Biochemist: The target is a thioredoxin-dependent peroxiredoxin from the Parcubacteria group: MIGNPAPDFALKDQAGKLRSLSDWRGSWIVLYFYPKDMTSGCTLEAQEFRDHEYELDDLGAEVVGVSADSVKSHKDFCDNQNLAFTLLSDPDGEVCRMYDVWREKNVFGAKTAGIERTTFLIDPEGKIAKLYSNVKPMGHAMKVIEDIKGLEKKVN

The starting design is a 64-residue minibinder: SPPEEEVEKLIKDFGDPENLLDQLEDMLEEGEEKGDLSEEQLEKIRYAIEYLARKIEEEEEANQ

The predicted pose of the binder on its target:
Amino acid sequence: MIGNPAPDFALKDQAGKLRSLSDWRGSWIVLYFYPKDMTSGCTLEAQEFRDHEYELDDLGAEVVGVSADSVKSHKDFCDNQNLAFTLLSDPDGEVCRMYDVWREKNVFGAKTAGIERTTFLIDPEGKIAKLYSNVKPMGHAMKVIEDIKGLEKKVN
Amino acid sequence: SPPEEEVEKLIKDFGDPENLLDQLEDMLEEGEEKGDLSEEQLEKIRYAIEYLARKIEEEEEANQ
Repeated sequence: MIGNPAPDFALKDQAGKLRSLSDWRGSWIVLYFYPKDMTSGCTLEAQEFRDHEYELDDLGAEVVGVSADSVKSHKDFCDNQNLAFTLLSDPDGEVCRMYDVWREKNVFGAKTAGIERTTFLIDPEGKIAKLYSNVKPMGHAMKVIEDIKGLEKKVN
Repeated sequence: SPPEEEVEKLIKDFGDPENLLDQLEDMLEEGEEKGDLSEEQLEKIRYAIEYLARKIEEEEEANQ
């Protein structure tokens, strides 16, 4: 996947507006997949992206979150946590499967399935520059910011 | 084996305590509504949530 165009898709954001990946062409795109609105780790991850808004904006980077939650749930999450960036609703899991972030796990004898916390850093040309698998929420926003800076230095 | 050991193995599988916590929170909510988890499973989930919350808090304090 790294070095290849990010797969195209269109999903509704928290305002019910249909958004496609090309909406952000020309910017770095921090496309992050997270398990579920309002859970502790997902809240922490969203808060850290929110809290680094100026640094991300200064780099020309757009944060775009994806989960299987509804448009209404995303709206409530954004309102609850003061999130200004985009959350996209993938209720059928189609985009999550397209990006291969859907996982099955066994937890205390119960078989469960869900989104593995994963981030795709997409460059301004729409190519996947970096993949972060099984992401630790704490410190992730800063790590992504550092990586964008590093990639920009390599280009001159 | 002790409950702590089961939780620590799951942390490794999920890559981080926060990731496991998210999964357990979702499972607890769904399991209480649908009744598709045993009392033993629910008890383990509740224990693990408390264990993870404390572990995460301790980690945050150590990193200050």

Where do they meet?

Structural biologist: Binder helix 2 lies against target T39 through C42, near R117. Helices 1 and 3 flank the target's K105 to F108 stretch, and other contacts reach target V135 through M138. All the structures and outcomes here are computed predictions, untested by experiment.

Biochemist: Take A53Q with E60I, both in binder helix 3. A53 has no regular target contact, and E60 rests against target M138. Do they leave affinity intact?

Structural biologist: Predicted affinity actually increases, and both replacements carry forward. Neither Q53 nor I60 touches the target consistently, so the contacts don't explain the gain.

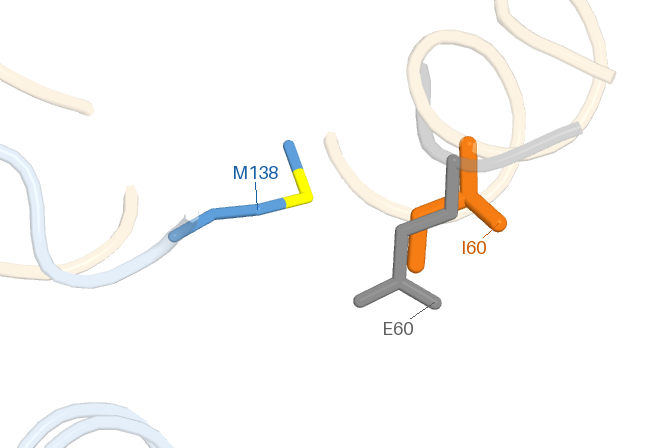
E60I beside target M138, with the old side chain gray, the new one orange and target residues blue. Here and below, any dashes link polar atoms that lie close in one sampled model; the text follows the consensus of the predictions, so the two can differ.

Biochemist: Next are F14Y, E18K and M27K. F14 in helix 1 touches target K105 and V107. In helix 2, E18 meets target G41 and P137, and M27 meets V107. Keep this variant or drop it?

Structural biologist: Drop it; predicted binding suffers. Y14 keeps the same partners, K18 lies along target L44, P137 and M138, and K27 trades V107 for a hydrogen bond to the target K111 backbone. Binder L24 also loses target F108. Poorer nonpolar packing may contribute, but no replacement is isolated.

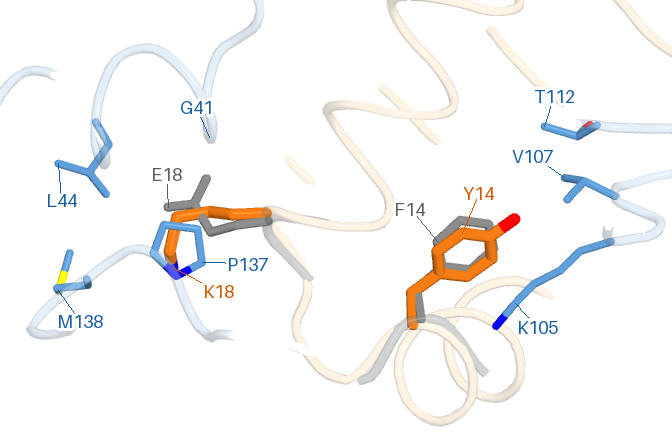
E18K and F14Y with target K105, V107, L44, P137 and M138.

Biochemist: Now E18Y with D22E. E18 touches target G41 and P137. D22, also in helix 2, hydrogen-bonds to target T39 and the backbone of S40, G41 and C42, and forms a salt bridge with R117. Would this pair impair recognition?

Structural biologist: No, predicted recognition stays about steady, and the best design so far stands. Y18 adds target S40 and L44. The longer E22 keeps most of the network but loses the S40 backbone, while binder L21 and E25 also leave S40. Gains and losses may cancel.

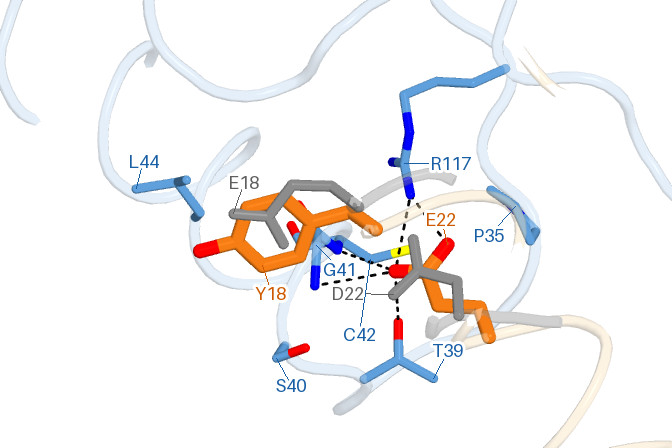
D22E and E18Y with target T39 through C42, L44 and R117.

Biochemist: L21 in helix 2 leans on target S40, and N63 in helix 3 grazes target M138. Could L21Y with N63I weaken the interaction?

Structural biologist: Yes, the prediction is weaker, so neither stays. Y21 still meets S40 and I63 settles against M138, but binder E25 loses its hydrogen bonds to S40. The ring may crowd that spot, though the preceding variant loses those bonds with no net cost.

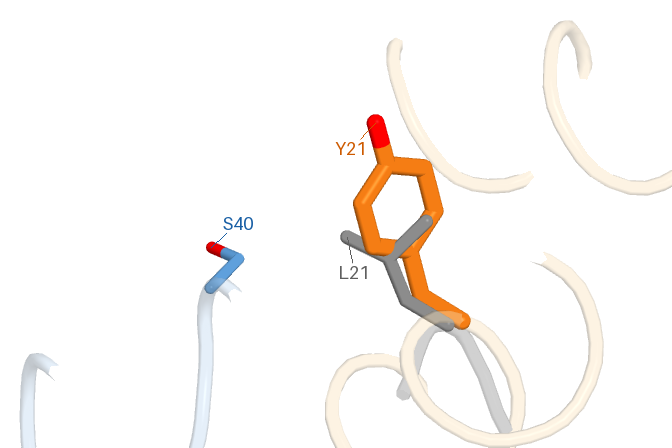
L21Y beside target S40.

Biochemist: Consider L10F, D16E and A48V. L10 in helix 1 and A48 in helix 3 touch target F108, while D16, in a loop, forms a salt bridge with target K136. Can this variant out-bind the best design so far?

Structural biologist: No, it is predicted to fall short. All these contacts survive and F10 adds target V107, but binder E6 loses F108. Extra bulk may fit poorly around that ring, although D16E could also be responsible.

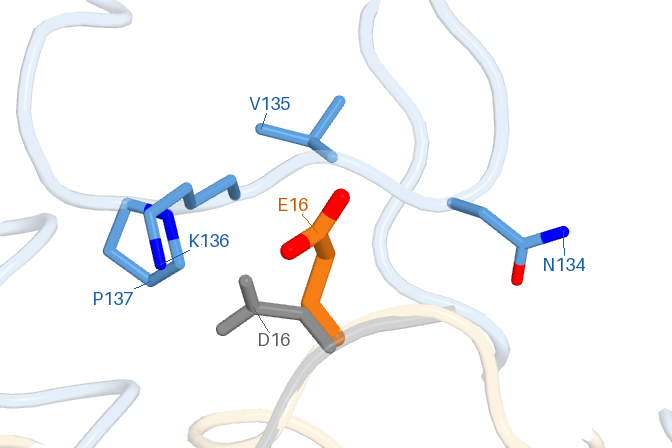
D16E with target N134 through P137.

Biochemist: E6 in helix 1 touches target F108, and M27 touches target V107. Suppose I claim that E6P with M27A makes a better binder. Do you agree?

Structural biologist: I disagree; it is predicted to bind far worse. P6 has no lasting contact, and A27 only brushes target A110 and T112. Proline can disturb a helix and alanine lacks methionine's reach, so either could hurt.

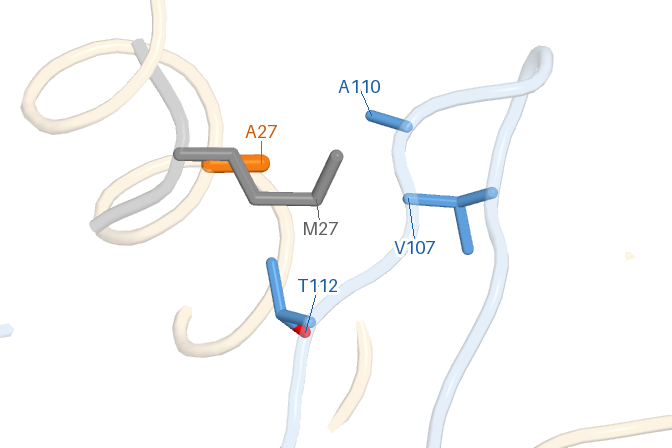
M27A with target V107, A110 and T112.

Biochemist: Then F14Y, D22F and K44A. F14 touches target K105 and V107, D22 binds target T39 through C42 and R117, and K44 in helix 3 lies against target F108. Does affinity survive?

Structural biologist: No, predicted affinity drops sharply, and the binder cannot be placed reliably enough to read contacts. I suspect D22F, since phenylalanine can replace neither the carboxylate's hydrogen bonds nor its charge, but the other replacements may share the blame.

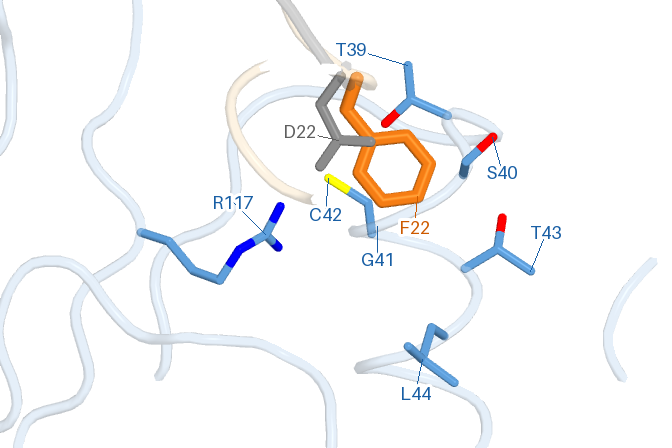
D22F, laid onto the earlier design's pose, with target T39 through L44 and R117.

Biochemist: What about D16N alone? That loop aspartate touches target K136 and pairs with its charge. Keep it or drop it?

Structural biologist: Keep it; predicted binding improves, making this the best design so far. N16 stays against K136 and hydrogen-bonds to the target V135 backbone. Binder E18 takes over the salt bridge, and binder N19 gains a hydrogen bond to target N134. Unlike aspartate, an amide can donate hydrogen bonds, which probably suits this exposed backbone.

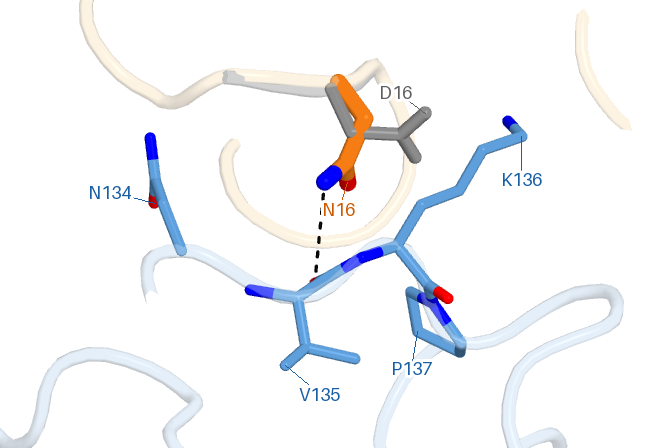
D16N with target N134 through P137.

Biochemist: Next come D13N, F14L and E25S. In helix 1, D13 has a backbone hydrogen bond with target K105, and F14 meets target K105, V107 and N134. E25 in helix 2 hydrogen-bonds to target S40. Is it true that these impair recognition?

Structural biologist: True, predicted recognition is badly impaired. N13 and S25 make no dependable contact, and L14 retains only K105. Shorter side chains at 14 and 25 may no longer reach, but the individual effects can't be separated.

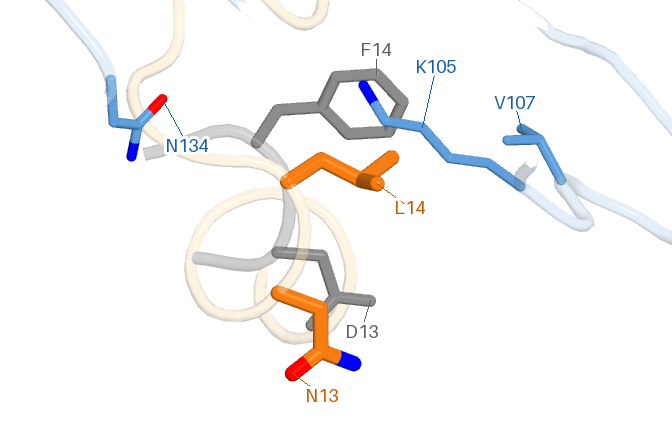
F14L and D13N with target K105, V107 and N134.

Biochemist: In the best design so far, I60 does touch target M138. Could reverting it, with I60E, weaken the interaction?

Structural biologist: Unlikely; the prediction stays similar, and I60 remains. E60 touches M138 too, so the position seems tolerant. That hints that A53Q mattered in the earlier gain, though the background has since changed.

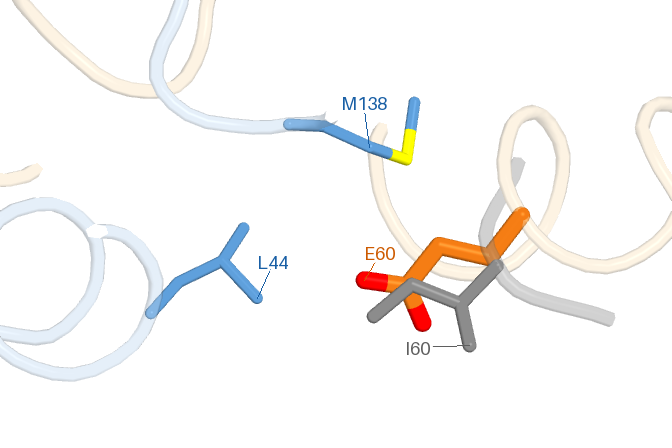
I60E with target L44 and M138.

Biochemist: L10 now contacts both V107 and F108 of the target. Can the L10V variant out-bind the best design so far?

Structural biologist: No, they tie in the prediction, and L10 stays. The shorter valine only skims both residues, which suggests that close packing here is dispensable.

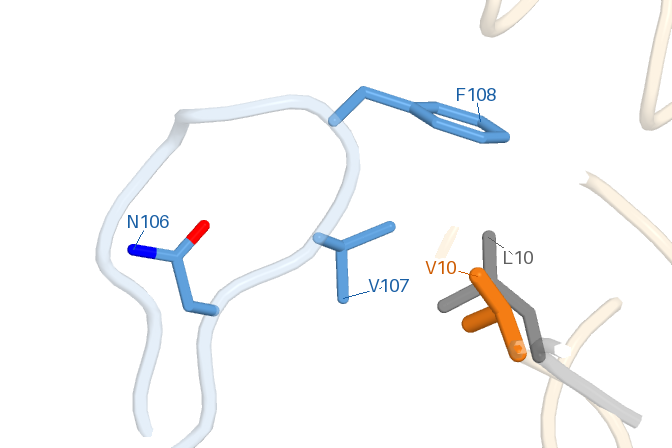
L10V with target N106, V107 and F108.

Biochemist: In helix 3, I45 touches target F108, while E59 touches target M138 and forms a salt bridge with K136. Would you agree that I45L with E59M binds better?

Structural biologist: No, it is predicted to bind worse. L45 still meets F108 and M59 still meets M138, but the salt bridge is gone. The lost charge is a plausible cause, as is leucine's different shape.

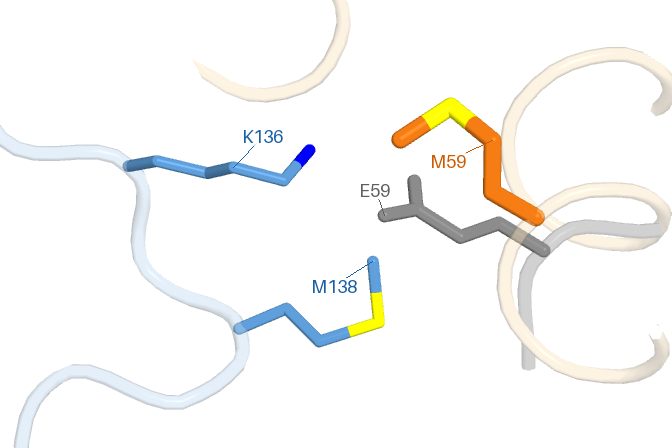
E59M with target K136 and M138.

Biochemist: N19 in helix 2 hydrogen-bonds to target R117, N134 and the V135 backbone. Does N19Q leave affinity intact?

Structural biologist: Yes, predicted affinity is about the same, so N19 remains. Q19 bonds instead to the backbone of target I115 and R117 and touches E116. The longer amide apparently finds comparable partners.

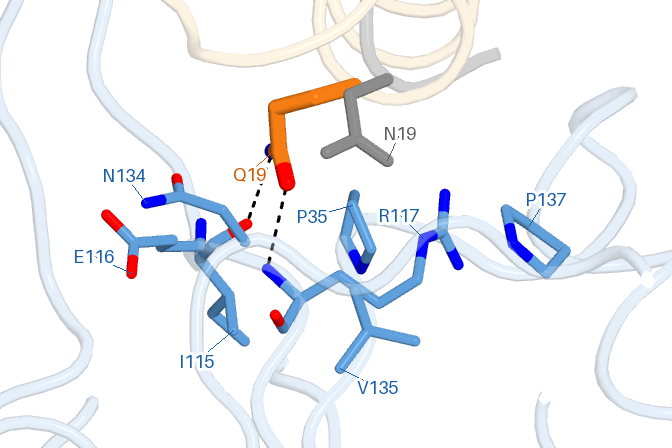
N19Q with target I115 through R117, N134 and V135.

Biochemist: In helix 2, Q23 hydrogen-bonds to target T112, and E25 to both the side chain and backbone of target S40. Would you keep Q23L with E25H?

Structural biologist: Drop it; predicted binding suffers greatly. L23 touches T112 without a hydrogen bond, and H25 has no stable contact. Binder D13, N16 and E18 also lose polar interactions. Giving up both side chains' hydrogen bonds may unsettle the wider interface.

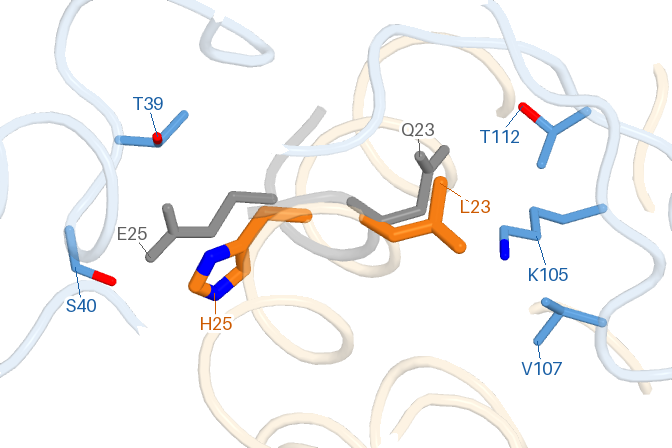
Q23L and E25H with target T39, S40, K105, V107 and T112.

Biochemist: L24 in helix 2 sits against target F108. Say I state that L24R would impair recognition. True?

Structural biologist: True, and the predicted loss is large. R24 meets target V107 instead, while binder L10 loses F108, and binder D13 and F14 lose contacts with target K105. A long, charged side chain probably disrupts the nonpolar cradle around F108.

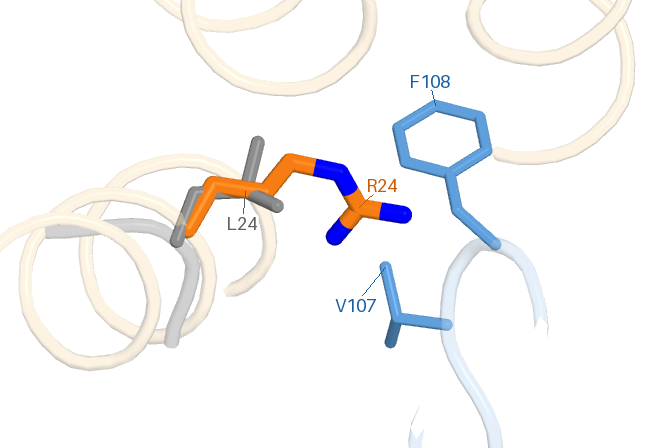
L24R with target V107 and F108.

Biochemist: Now P3L, E18F and Q23K. P3 in helix 1 has no regular contact, E18 touches target P137 and pairs with K136, and Q23 hydrogen-bonds to target T112. Could these weaken the interaction?

Structural biologist: Unlikely; they are predicted to strengthen it, and all carry forward. L3 reaches target F108. F18 gives up the salt bridge but spreads across target G41, L44, K136, P137 and M138. K23 keeps a hydrogen bond to T112 and adds the target A113 backbone. Broader nonpolar coverage and the added bond could each help.

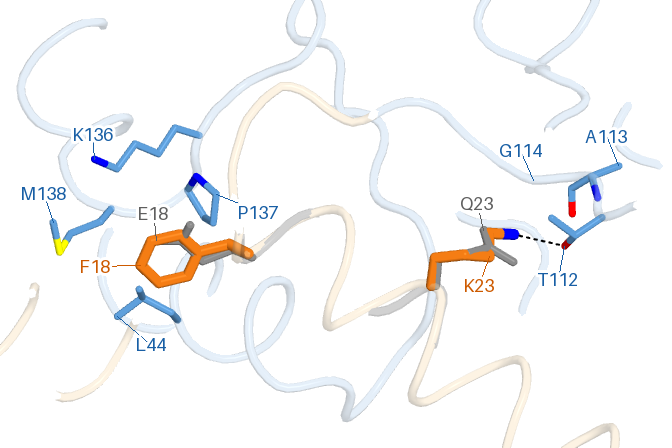
E18F and Q23K with target L44, T112 through G114 and K136 through M138.

Biochemist: Which design comes out best overall?

Structural biologist: That last variant, combining P3L, D16N, E18F, Q23K, A53Q and E60I. It is predicted to bind far better than the start, with a confidently modelled interface.

Its sequence is: SPLEEEVEKLIKDFGNPFNLLDKLEDMLEEGEEKGDLSEEQLEKIRYAIEYLQRKIEEEIEANQ

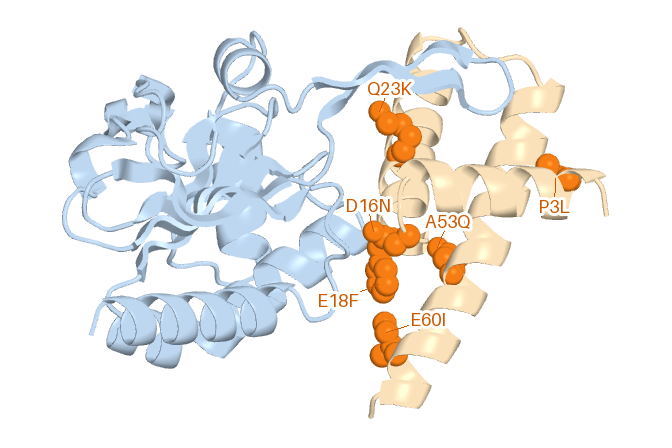
The whole final complex, with the target pale blue, the binder pale orange and side chains that differ from the start as orange spheres.

Biochemist: So what does this target want from a binder?

Structural biologist: The predictions favor a largely nonpolar cradle for target F108, including binder L3, L24, I45 and A48, with F14 and M27 covering target V107. They also favor a carboxylate at binder 22, facing the target S40 to C42 backbone and R117.

Binder 16 and 19 suit amides that can bond to target backbone, with N16 the only gain traced to a single replacement. Less certainly, because the replacements come in groups, the predictions favor an aromatic ring at 18 over target L44 and P137, a hydrogen-bonding side chain at 23, and glutamates at 25 and 59. Positions 10 and 60 tolerate some change.

The clearest thing to avoid is arginine at 24. Proline at 6, a ring at 22, a shortened side chain at 27 and added bulk at 10 and 48 are also suspect, though each appears only alongside other replacements.